# Fitting a minibinder to a STAS/SEC14 domain

The surface this binder covers is a helix bearing both hydrophobic and acidic side chains, together with neighbouring loops and strands. It belongs to the target, a STAS/SEC14 domain-containing protein from Cytophagales. The binder has 83 residues and three helices. All structures and outcomes here are predictions from a structural model, plausible but unverified by experiment.

Target sequence: MKKFTLHADKYLEAIYDERLNLVELYWKEATKEMTEAEYRMIVTDIVDLMNRKYQEGVWSSPNWLLDNRDFRFVMSPKLQEWQAKYVFTKTTKTVTQKCAVVMSADFITQFTIEQTFEEHQFTHFRTKYFTDLQQANEWLQE

Starting binder: NRTEKEKKEFMDMILKEFPILLEKSYLENDEEARKEARKFFKKVMEEMPDFTEEEVEEFKEKMDKIYEKQIEKIKERNRRKKN

The two are predicted to dock like this:
């Protein structure tokens, strides 16, 4: 079983691990300078690809790993609403899907992410927050 | 709309209360405490427009230091559990 690169640029490395049925998002420090348009485009590309593969029957509904340790982008409320609506409707198929978040080192960034999850329907995933990538991966494999 | 006294009282309250909520939220992985921390954070962000850029930057610096301390507490606790 293979790993597939979903997206790779200065902001994000996104991988689908077929063996684990896991989408892994490794966000980078350059995100402090990322625009909302760039964020929207990256998220759209990934979500559309995953949904297309799901509809084709090639991939299952995955769990998600968000490595946000270096993530520095802060979303407006309007962008938060768009993301929750867009991502949720295209990716969430069962209530048993897990989302592991390795917490951002930036306080405002981290709590904005948590607010987005709570207020905009990401709470339908089984979501847990970790300070350590290894612990997040261990939980995802339980 | 806020006086300088009201701003200081708000900031003092945040600096006193938020570390307590963070400790429960992250060290105990307590979902109810995490929900309360998010509600508290929402209130903080709603009040920030009443503050100057200088006041906001000072607040962010102080809150980042508190947040870093709590993260280190979580990491230390996790190391002890593994050992």
């Amino acid at each position: 079983m293979k790993k597939f690169t979903l997206h790779a640029d200065k902001y994000l490395e996104a991988i689908y691990d077929e063996r684990l049925n896991l989408v892994e998002l490794y966000w980078k420090e350059a995100t402090k300078e990322m625009t909302e348009a760039e964020y929207r485009m990256i998220v759209t590309d990934i979500v559309d690809l995953m949904n297309r593969k799901y509809q084709e029957g090639v991939w299952s509904s995955p769990n998600w790993l968000l490595d946000n340790r270096d993530f520095r982008f802060v979303m407006s409320p309007k962008l938060q609403e768009w993301q929750a609506k867009y991502v949720f409707t295209k990716t969430t198929k069962t209530v048993t899907q897990k989302c592991a978040v390795v917490m951002s080192a930036d306080f405002i960034t981290q709590f904005t992410i948590e607010q987005t999850f709570e207020e905009h329907q990401f709470t339908h995933f089984r979501t847990k927050y970790f300070t350590d990538l290894q612990q997040a991966n261990e939980w995802l494999q339980e | 709309n806020r006086t300088e006294k009201e701003k200081k009282e708000f900031m003092d309250m945040i600096l006193k209360e938020f570390p307590i909520l963070l400790e429960k939220s992250y060290l105990e992985n307590d979902e109810e405490a995490r929900k309360e921390a998010r509600k508290f954070f929402k209130k903080v962000m709603e009040e920030m427009p009443d503050f100057t850029e200088e006041e906001v930057e000072e607040f962010k610096e102080k809150m980042d230091k508190i947040y870093e301390k709590q993260i280190e507490k979580i990491k230390e606790r996790n190391r002890r559990k593994k050992n």

Each mutant is made from, and compared with, the working design, meaning the best so far. Residues numbered above 100 are the target's, and all others mentioned are the binder's.

## The helical face and its rim

Problem: Binder Leu22 rests on target Phe111, while Lys82 grazes Asp132 and Gln134. What does Leu22→Ala/Lys82→Asn do?

Solution: The modelled interaction gets weaker, and the starting design stays. The mutant cannot be placed reliably on the target. Alanine may be too small to cover Phe111, but the two changes are not separated.

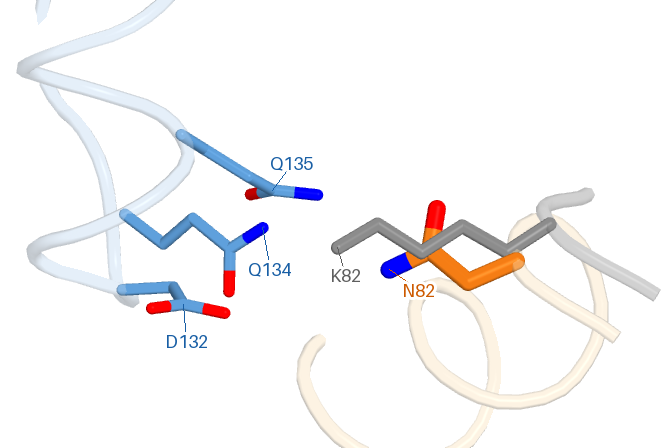
Lys82→Asn near target Asp132, Gln134 and Gln135, with the old side chain gray, the new one orange and target residues blue. Throughout, dashed lines are the polar contacts of just the one model drawn; the text follows the consensus of the predictions, so the two can differ.

Problem: Binder Ala37 touches target Phe111, and Lys60 lies against Ile108. How does Ala37→Trp/Lys60→Gln fare?

Solution: It brings a predicted loss and is dropped. With no dependable bound arrangement, its contacts are unknown. One possibility is that tryptophan crowds a space that fits alanine's methyl group.

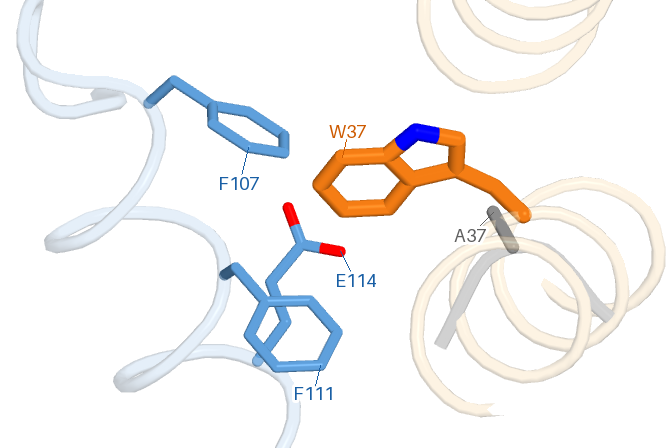
Ala37→Trp beside target Phe107, Phe111 and Glu114.

Problem: Binder Arg34 brushes target Tyr129. Tyr67 hydrogen-bonds to the Ser104 backbone and lies across Ala105, Asp106, Phe107 and Gln110. What follows from Arg34→Glu/Tyr67→Leu?

Solution: The predicted effect is negative, so neither change is kept. The binder's placement becomes uncertain. Leucine lacks tyrosine's ring and hydroxyl, and glutamate adds negative charge near an acidic surface, so either could be responsible.

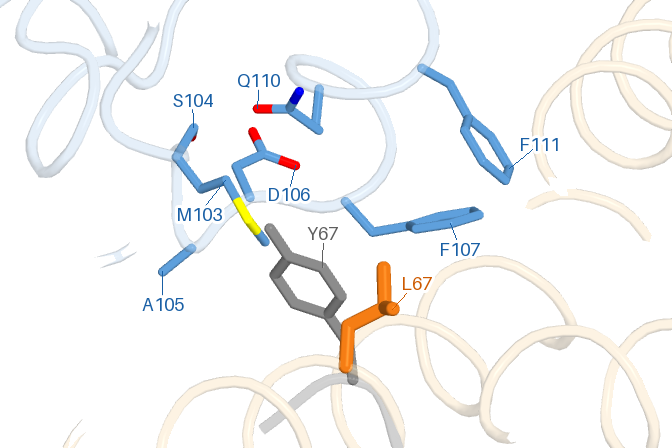
Tyr67→Leu with target Met103 through Phe107, Gln110 and Phe111.

## Around the target's Asp106 loop

Problem: Binder Phe18 contacts target Phe107 and Phe111. Asp64 hydrogen-bonds to the Phe107 backbone, close to the similarly charged Asp106. What is the effect of Phe18→Met/Asp64→Asn?

Solution: The modelled interaction gets stronger, and both changes enter the working design. Asn64 keeps the backbone bond and adds a hydrogen bond to Asp106. Met18 touches only Phe107, which Leu22 now also reaches, and Met45 meets Ile108. Relief of charge repulsion is a plausible reason, though repacking may contribute.

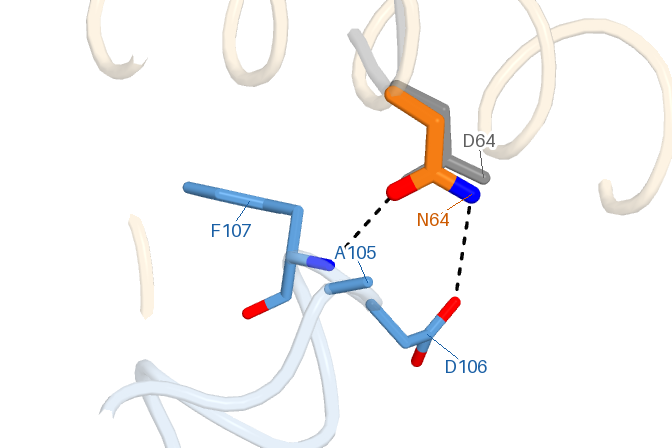
Asp64→Asn beside target Ala105, Asp106 and Phe107.

Problem: Binder Lys60 leans on target Ile108, and Asn64 bonds to Asp106 and the Phe107 backbone. How does Lys60→Glu/Asn64→Gln compare?

Solution: The prediction is about the same, and the working design stands. Gln64 hydrogen-bonds to the backbone of Ala105 and Phe107. Glu60 has no lasting contact, Met45 leaves Ile108, and Phe41 leaves Thr112. Another neutral amide seems acceptable at position 64, unless opposing effects cancel.

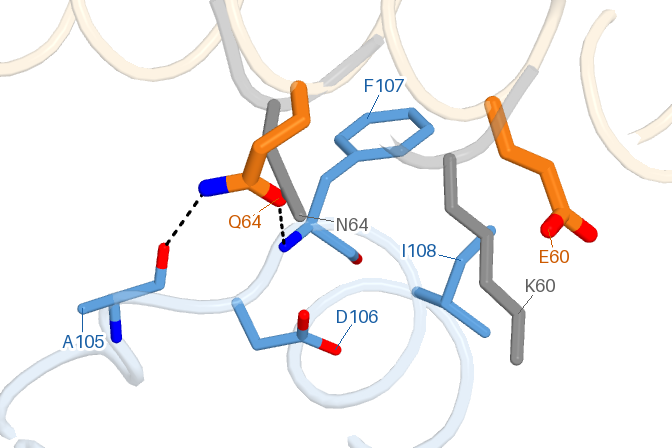
Lys60→Glu/Asn64→Gln with target Ala105 through Ile108.

Problem: Binder Lys5 has no regular partner on the target, whereas Asn64 engages Asp106 and the Phe107 backbone. What happens with Lys5→Glu/Asn64→Asp?

Solution: A predicted loss results, and the pair is discarded. Asp64 retains the backbone bond but again sets a negative charge beside Asp106, while Tyr26 picks up Phe111. Since Glu5 makes no steady contact, repulsion at position 64 is the likelier cause.

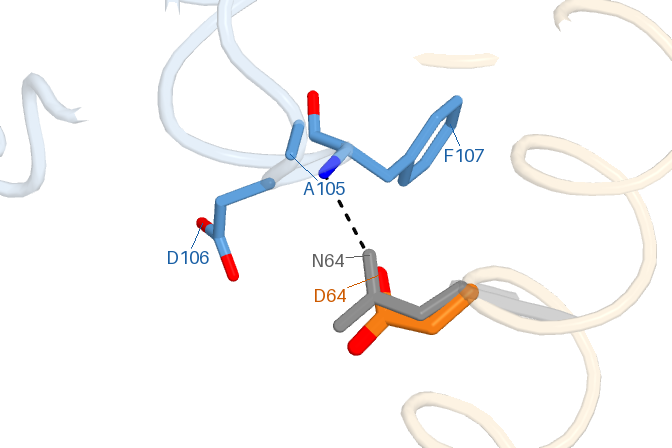
Asn64→Asp next to target Ala105, Asp106 and Phe107.

Problem: Asp50, in the binder's second helix, makes no lasting contact with the target. What does Asp50→Asn do?

Solution: The modelled interaction is essentially unchanged, and Asp50 stays. Asparagine finds no partner either, suggesting that this charge lies too far from the target to matter.

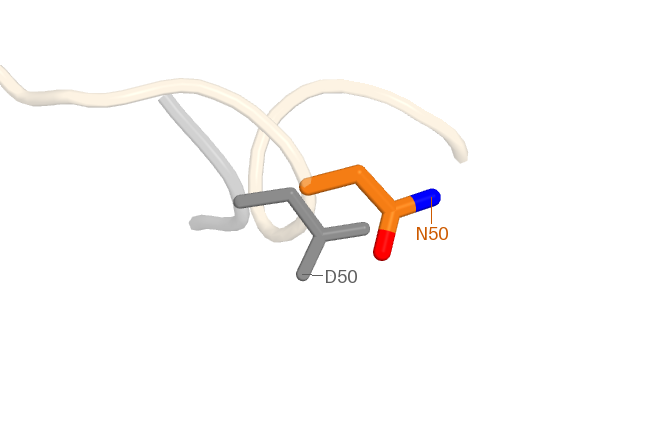
Asp50→Asn, with no target residue near enough to draw.

## From the target's Phe107 out to Thr131

Problem: Binder Met45 sits against target Ile108, and Lys75 against Thr131. What comes of Met45→Leu/Lys75→Asn?

Solution: The mutant is set aside with a predicted loss. Asn75 hydrogen-bonds to Thr131 and Lys82 forms a salt bridge with Glu138, but Leu45 loses touch with the target, Leu22 with Phe111, and Phe41 with Thr112. The new polar contacts may not repay the lost packing.

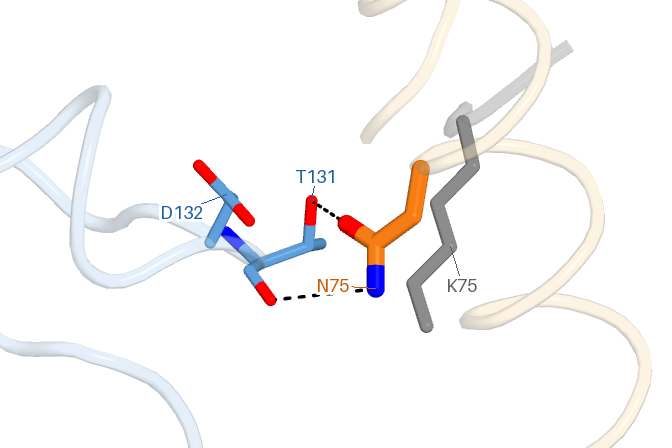
Lys75→Asn near target Thr131 and Asp132.

Problem: Leu22, in the binder's first helix, spans target Phe107 and Phe111. How does Leu22→Val fare?

Solution: The modelled interaction weakens, so leucine remains. Val22 reaches only Phe111. Lys82 gains a salt bridge to Glu138, but Arg38 loses its bridge to Glu118 and Met45 leaves Ile108. Valine is probably too short to cover both rings, which fits the earlier mutant carrying alanine here.

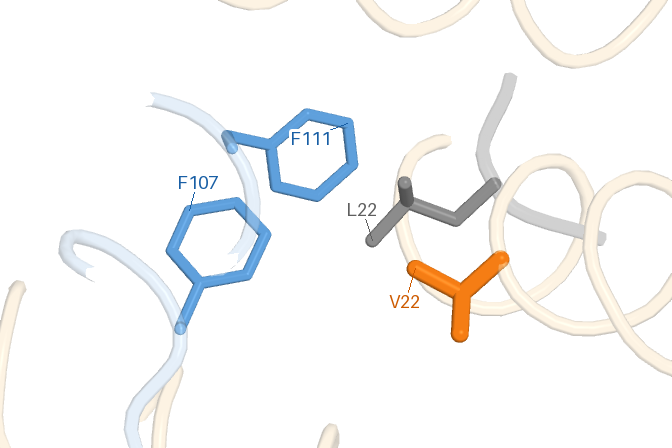
Leu22→Val beside target Phe107 and Phe111.

Problem: Binder Tyr67 bonds to the target's Ser104 backbone and covers Met103, Ala105, Asp106, Phe107 and Gln110. Asn78 only skims Thr131 and Gln135. What does Tyr67→Phe/Asn78→Leu bring?

Solution: Its predicted effect is negative, and it is not kept. Phe67 retains most of the packing but loses Met103 and the Ser104 bond, while Leu78 still only skims the surface. Leu22 also leaves Phe107, and Ile71 leaves Met103. The missing hydroxyl is the leading suspect, although it is not tested alone.

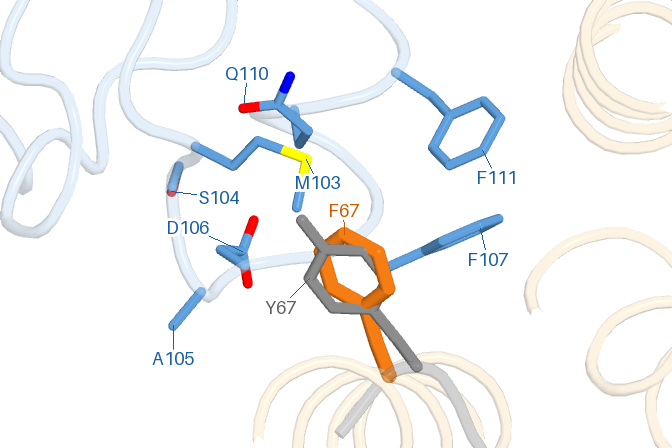
Tyr67→Phe with target Met103 through Phe107, Gln110 and Phe111.

Problem: Binder Val44 has no consistent target contact, and Ile71 touches Met103 and Thr131. What results from Val44→Leu/Ile71→Leu?

Solution: There is a predicted gain, and both leucines are carried forward. Leu44 just reaches Phe107, while Leu71 keeps Met103 and gives up Thr131. These small shifts do not clearly explain the result, and neither change can claim it alone.

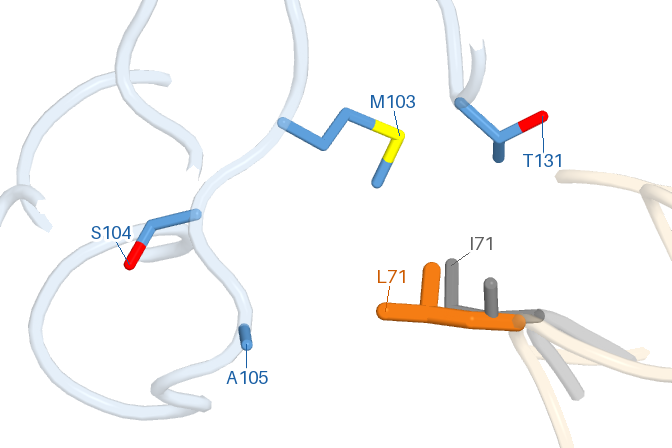
Ile71→Leu near target Met103, Ser104, Ala105 and Thr131.

Problem: Binder Phe41 nestles among target Phe107, Ile108, Phe111, Thr112 and Gln115. Tyr67 covers the Asp106 loop and bonds to the Ser104 backbone. What happens with Phe41→Ser/Tyr67→Ile?

Solution: The modelled interaction gets far weaker, and the mutant is rejected. No trustworthy complex emerges. Removing both aromatic rings probably strips out much of the interface's core, though each one's share is unknown.

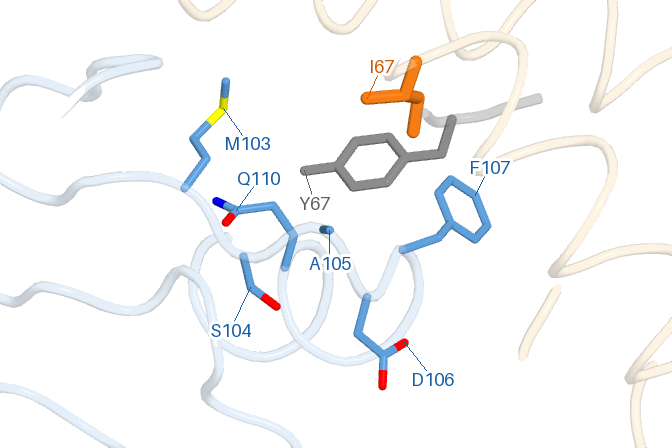
Tyr67→Ile beside target Met103 through Phe107 and Gln110.

Problem: Ile74, in the binder's third helix, rests on target Thr131. What is the effect of Ile74→Gly?

Solution: The predicted effect is neutral, and the working design is retained. Gly74 hardly meets Thr131, and Tyr26 loses its hydrogen bond to Glu114. However, Asn78 now hydrogen-bonds to Thr131 and Asp132, and Leu71 reaches Ala105, which may compensate.

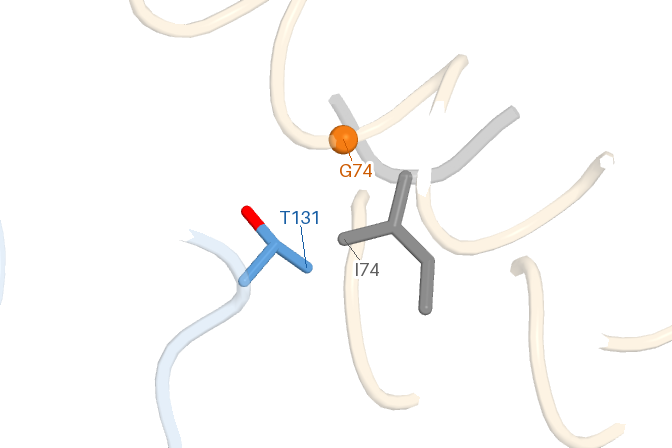
Ile74→Gly next to target Thr131.

## The target's glutamates and the surrounding surface

Problem: Arg38, in the binder's second helix, lies against target Glu118 and forms a salt bridge with it. How does Arg38→Val compare?

Solution: The predicted effect is positive, and Val38 joins the working design. It fits against Phe111, Glu114, Gln115 and Glu118. Even polar side chains offer carbon atoms for packing, and a compact fit here apparently outweighs a flexible salt bridge that competes with water.

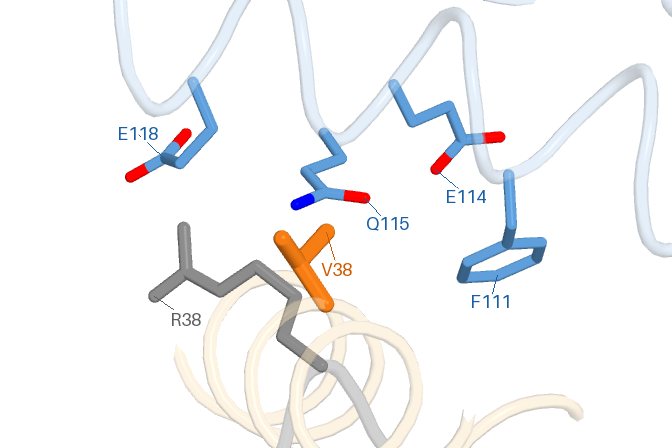
Arg38→Val with target Phe111, Glu114, Gln115 and Glu118.

Problem: Binder Val38 contacts target Phe111, Glu114, Gln115 and Glu118, while Tyr67 lies over the Asp106 loop and bonds to the Ser104 backbone. What does Val38→Gln/Tyr67→His do?

Solution: It gives a predicted loss, so valine and tyrosine stay. Gln38 no longer touches Glu114, and His67 keeps the backbone bond but leaves Asp106, although Leu22 gains Phe107. Both replacements are more polar and may pack less well.

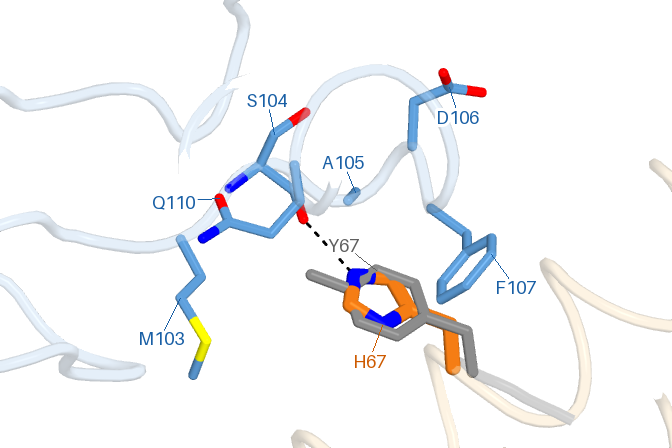
Tyr67→His near target Met103 through Phe107 and Gln110.

Problem: Met63, in the binder's third helix, presses on target Phe107. What follows from Met63→Thr?

Solution: The modelled interaction becomes weaker, and methionine is kept. Thr63 still touches Phe107. Leu22 shifts from Phe111 to Phe107 and Tyr67 gains Met103, but Ala37 loses Phe111 and Phe41 loses Ile108. A short, polar, branched residue may unsettle the surrounding packing.

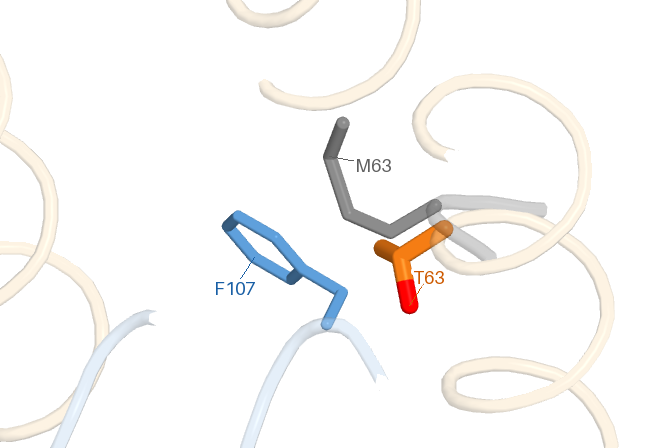
Met63→Thr beside target Phe107.

Problem: Binder Tyr26 touches target Met103 and hydrogen-bonds to Glu114, and Ile74 sits on Thr131. What comes of Tyr26→Ile/Ile74→Gly?

Solution: A predicted gain makes this the working design. Ile26 keeps Met103 without the Glu114 bond, and Tyr67 also reaches Met103. Gly74 grazes Thr131, while Asn78 trades its hydrogen bond to Gln135 for bonds to Thr131 and Asp132. Because Ile74→Gly alone is neutral in an earlier design, Ile26 or the combination probably accounts for the result, perhaps through a better fit around Met103.

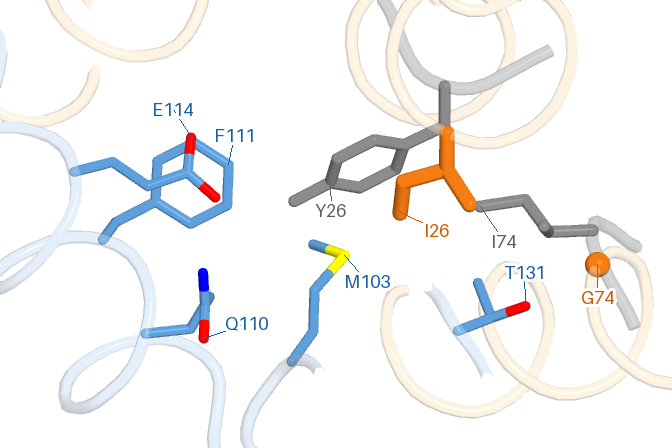
Tyr26→Ile/Ile74→Gly with target Met103, Gln110, Phe111, Glu114 and Thr131.

Problem: Lys82, near the binder's C-terminus, lies against target Gln134 and hydrogen-bonds to it. How does Lys82→Arg fare?

Solution: The modelled interaction holds level, and lysine stays. Arg82 still touches Gln134 but exchanges the hydrogen bond for a salt bridge with Asp132, and Asn78 regains its bond to Gln135. These rim contacts appear roughly interchangeable.

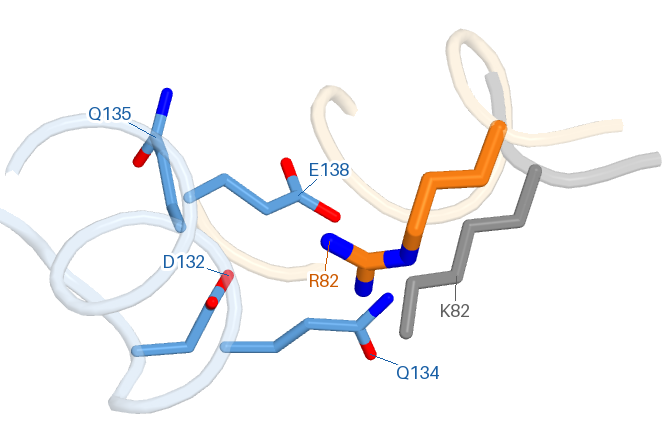
Lys82→Arg near target Asp132, Gln134, Gln135 and Glu138.

## The whole interface

The best design carries Phe18→Met/Tyr26→Ile/Arg38→Val/Val44→Leu/Asp64→Asn/Ile71→Leu/Ile74→Gly. It shows a large predicted gain over the start, and its interface is modelled with confidence.

Final binder: NRTEKEKKEFMDMILKEMPILLEKSILENDEEARKEAVKFFKKLMEEMPDFTEEEVEEFKEKMNKIYEKQLEKGKERNRRKKN

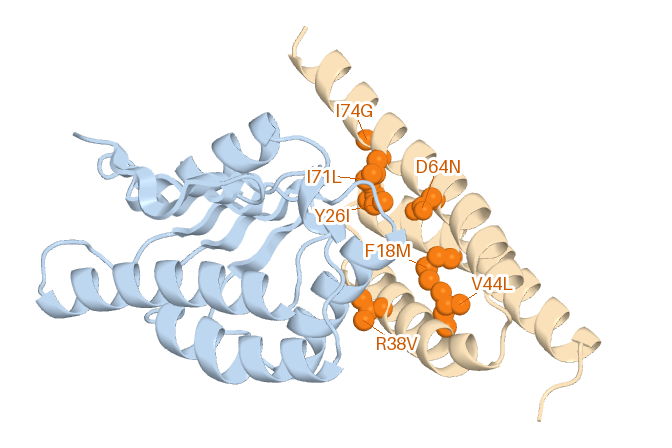
The final complex, with the target pale blue, the binder pale orange and side chains that differ from the start as orange spheres.

The predictions favor a hydrophobic cover over target Phe107, Ile108 and Phe111. Binder Phe41 spans this patch, supported by Met18, Leu22, Ala37 and Met63. Leucine's reach is preferred at 22, methionine over threonine at 63, and compact valine over arginine at 38, despite the nearby glutamates. Aliphatic Ile26 and Leu71 cover target Met103.

Along the target's loop, the predictions favor tyrosine at 67, offering a ring for packing and a hydroxyl for the Ser104 backbone, and a neutral amide at 64 beside Asp106. Every mutant replacing Tyr67 shows a predicted loss, although each also carries a second change. Positions 50, 74 and 82 tolerate the substitutions tried.

The predictions argue against a negative charge at 64 and shorter side chains at 22 or 63. On the evidence of paired changes, they also favor keeping position 37 small and preserving the aromatic residues at 41 and 67.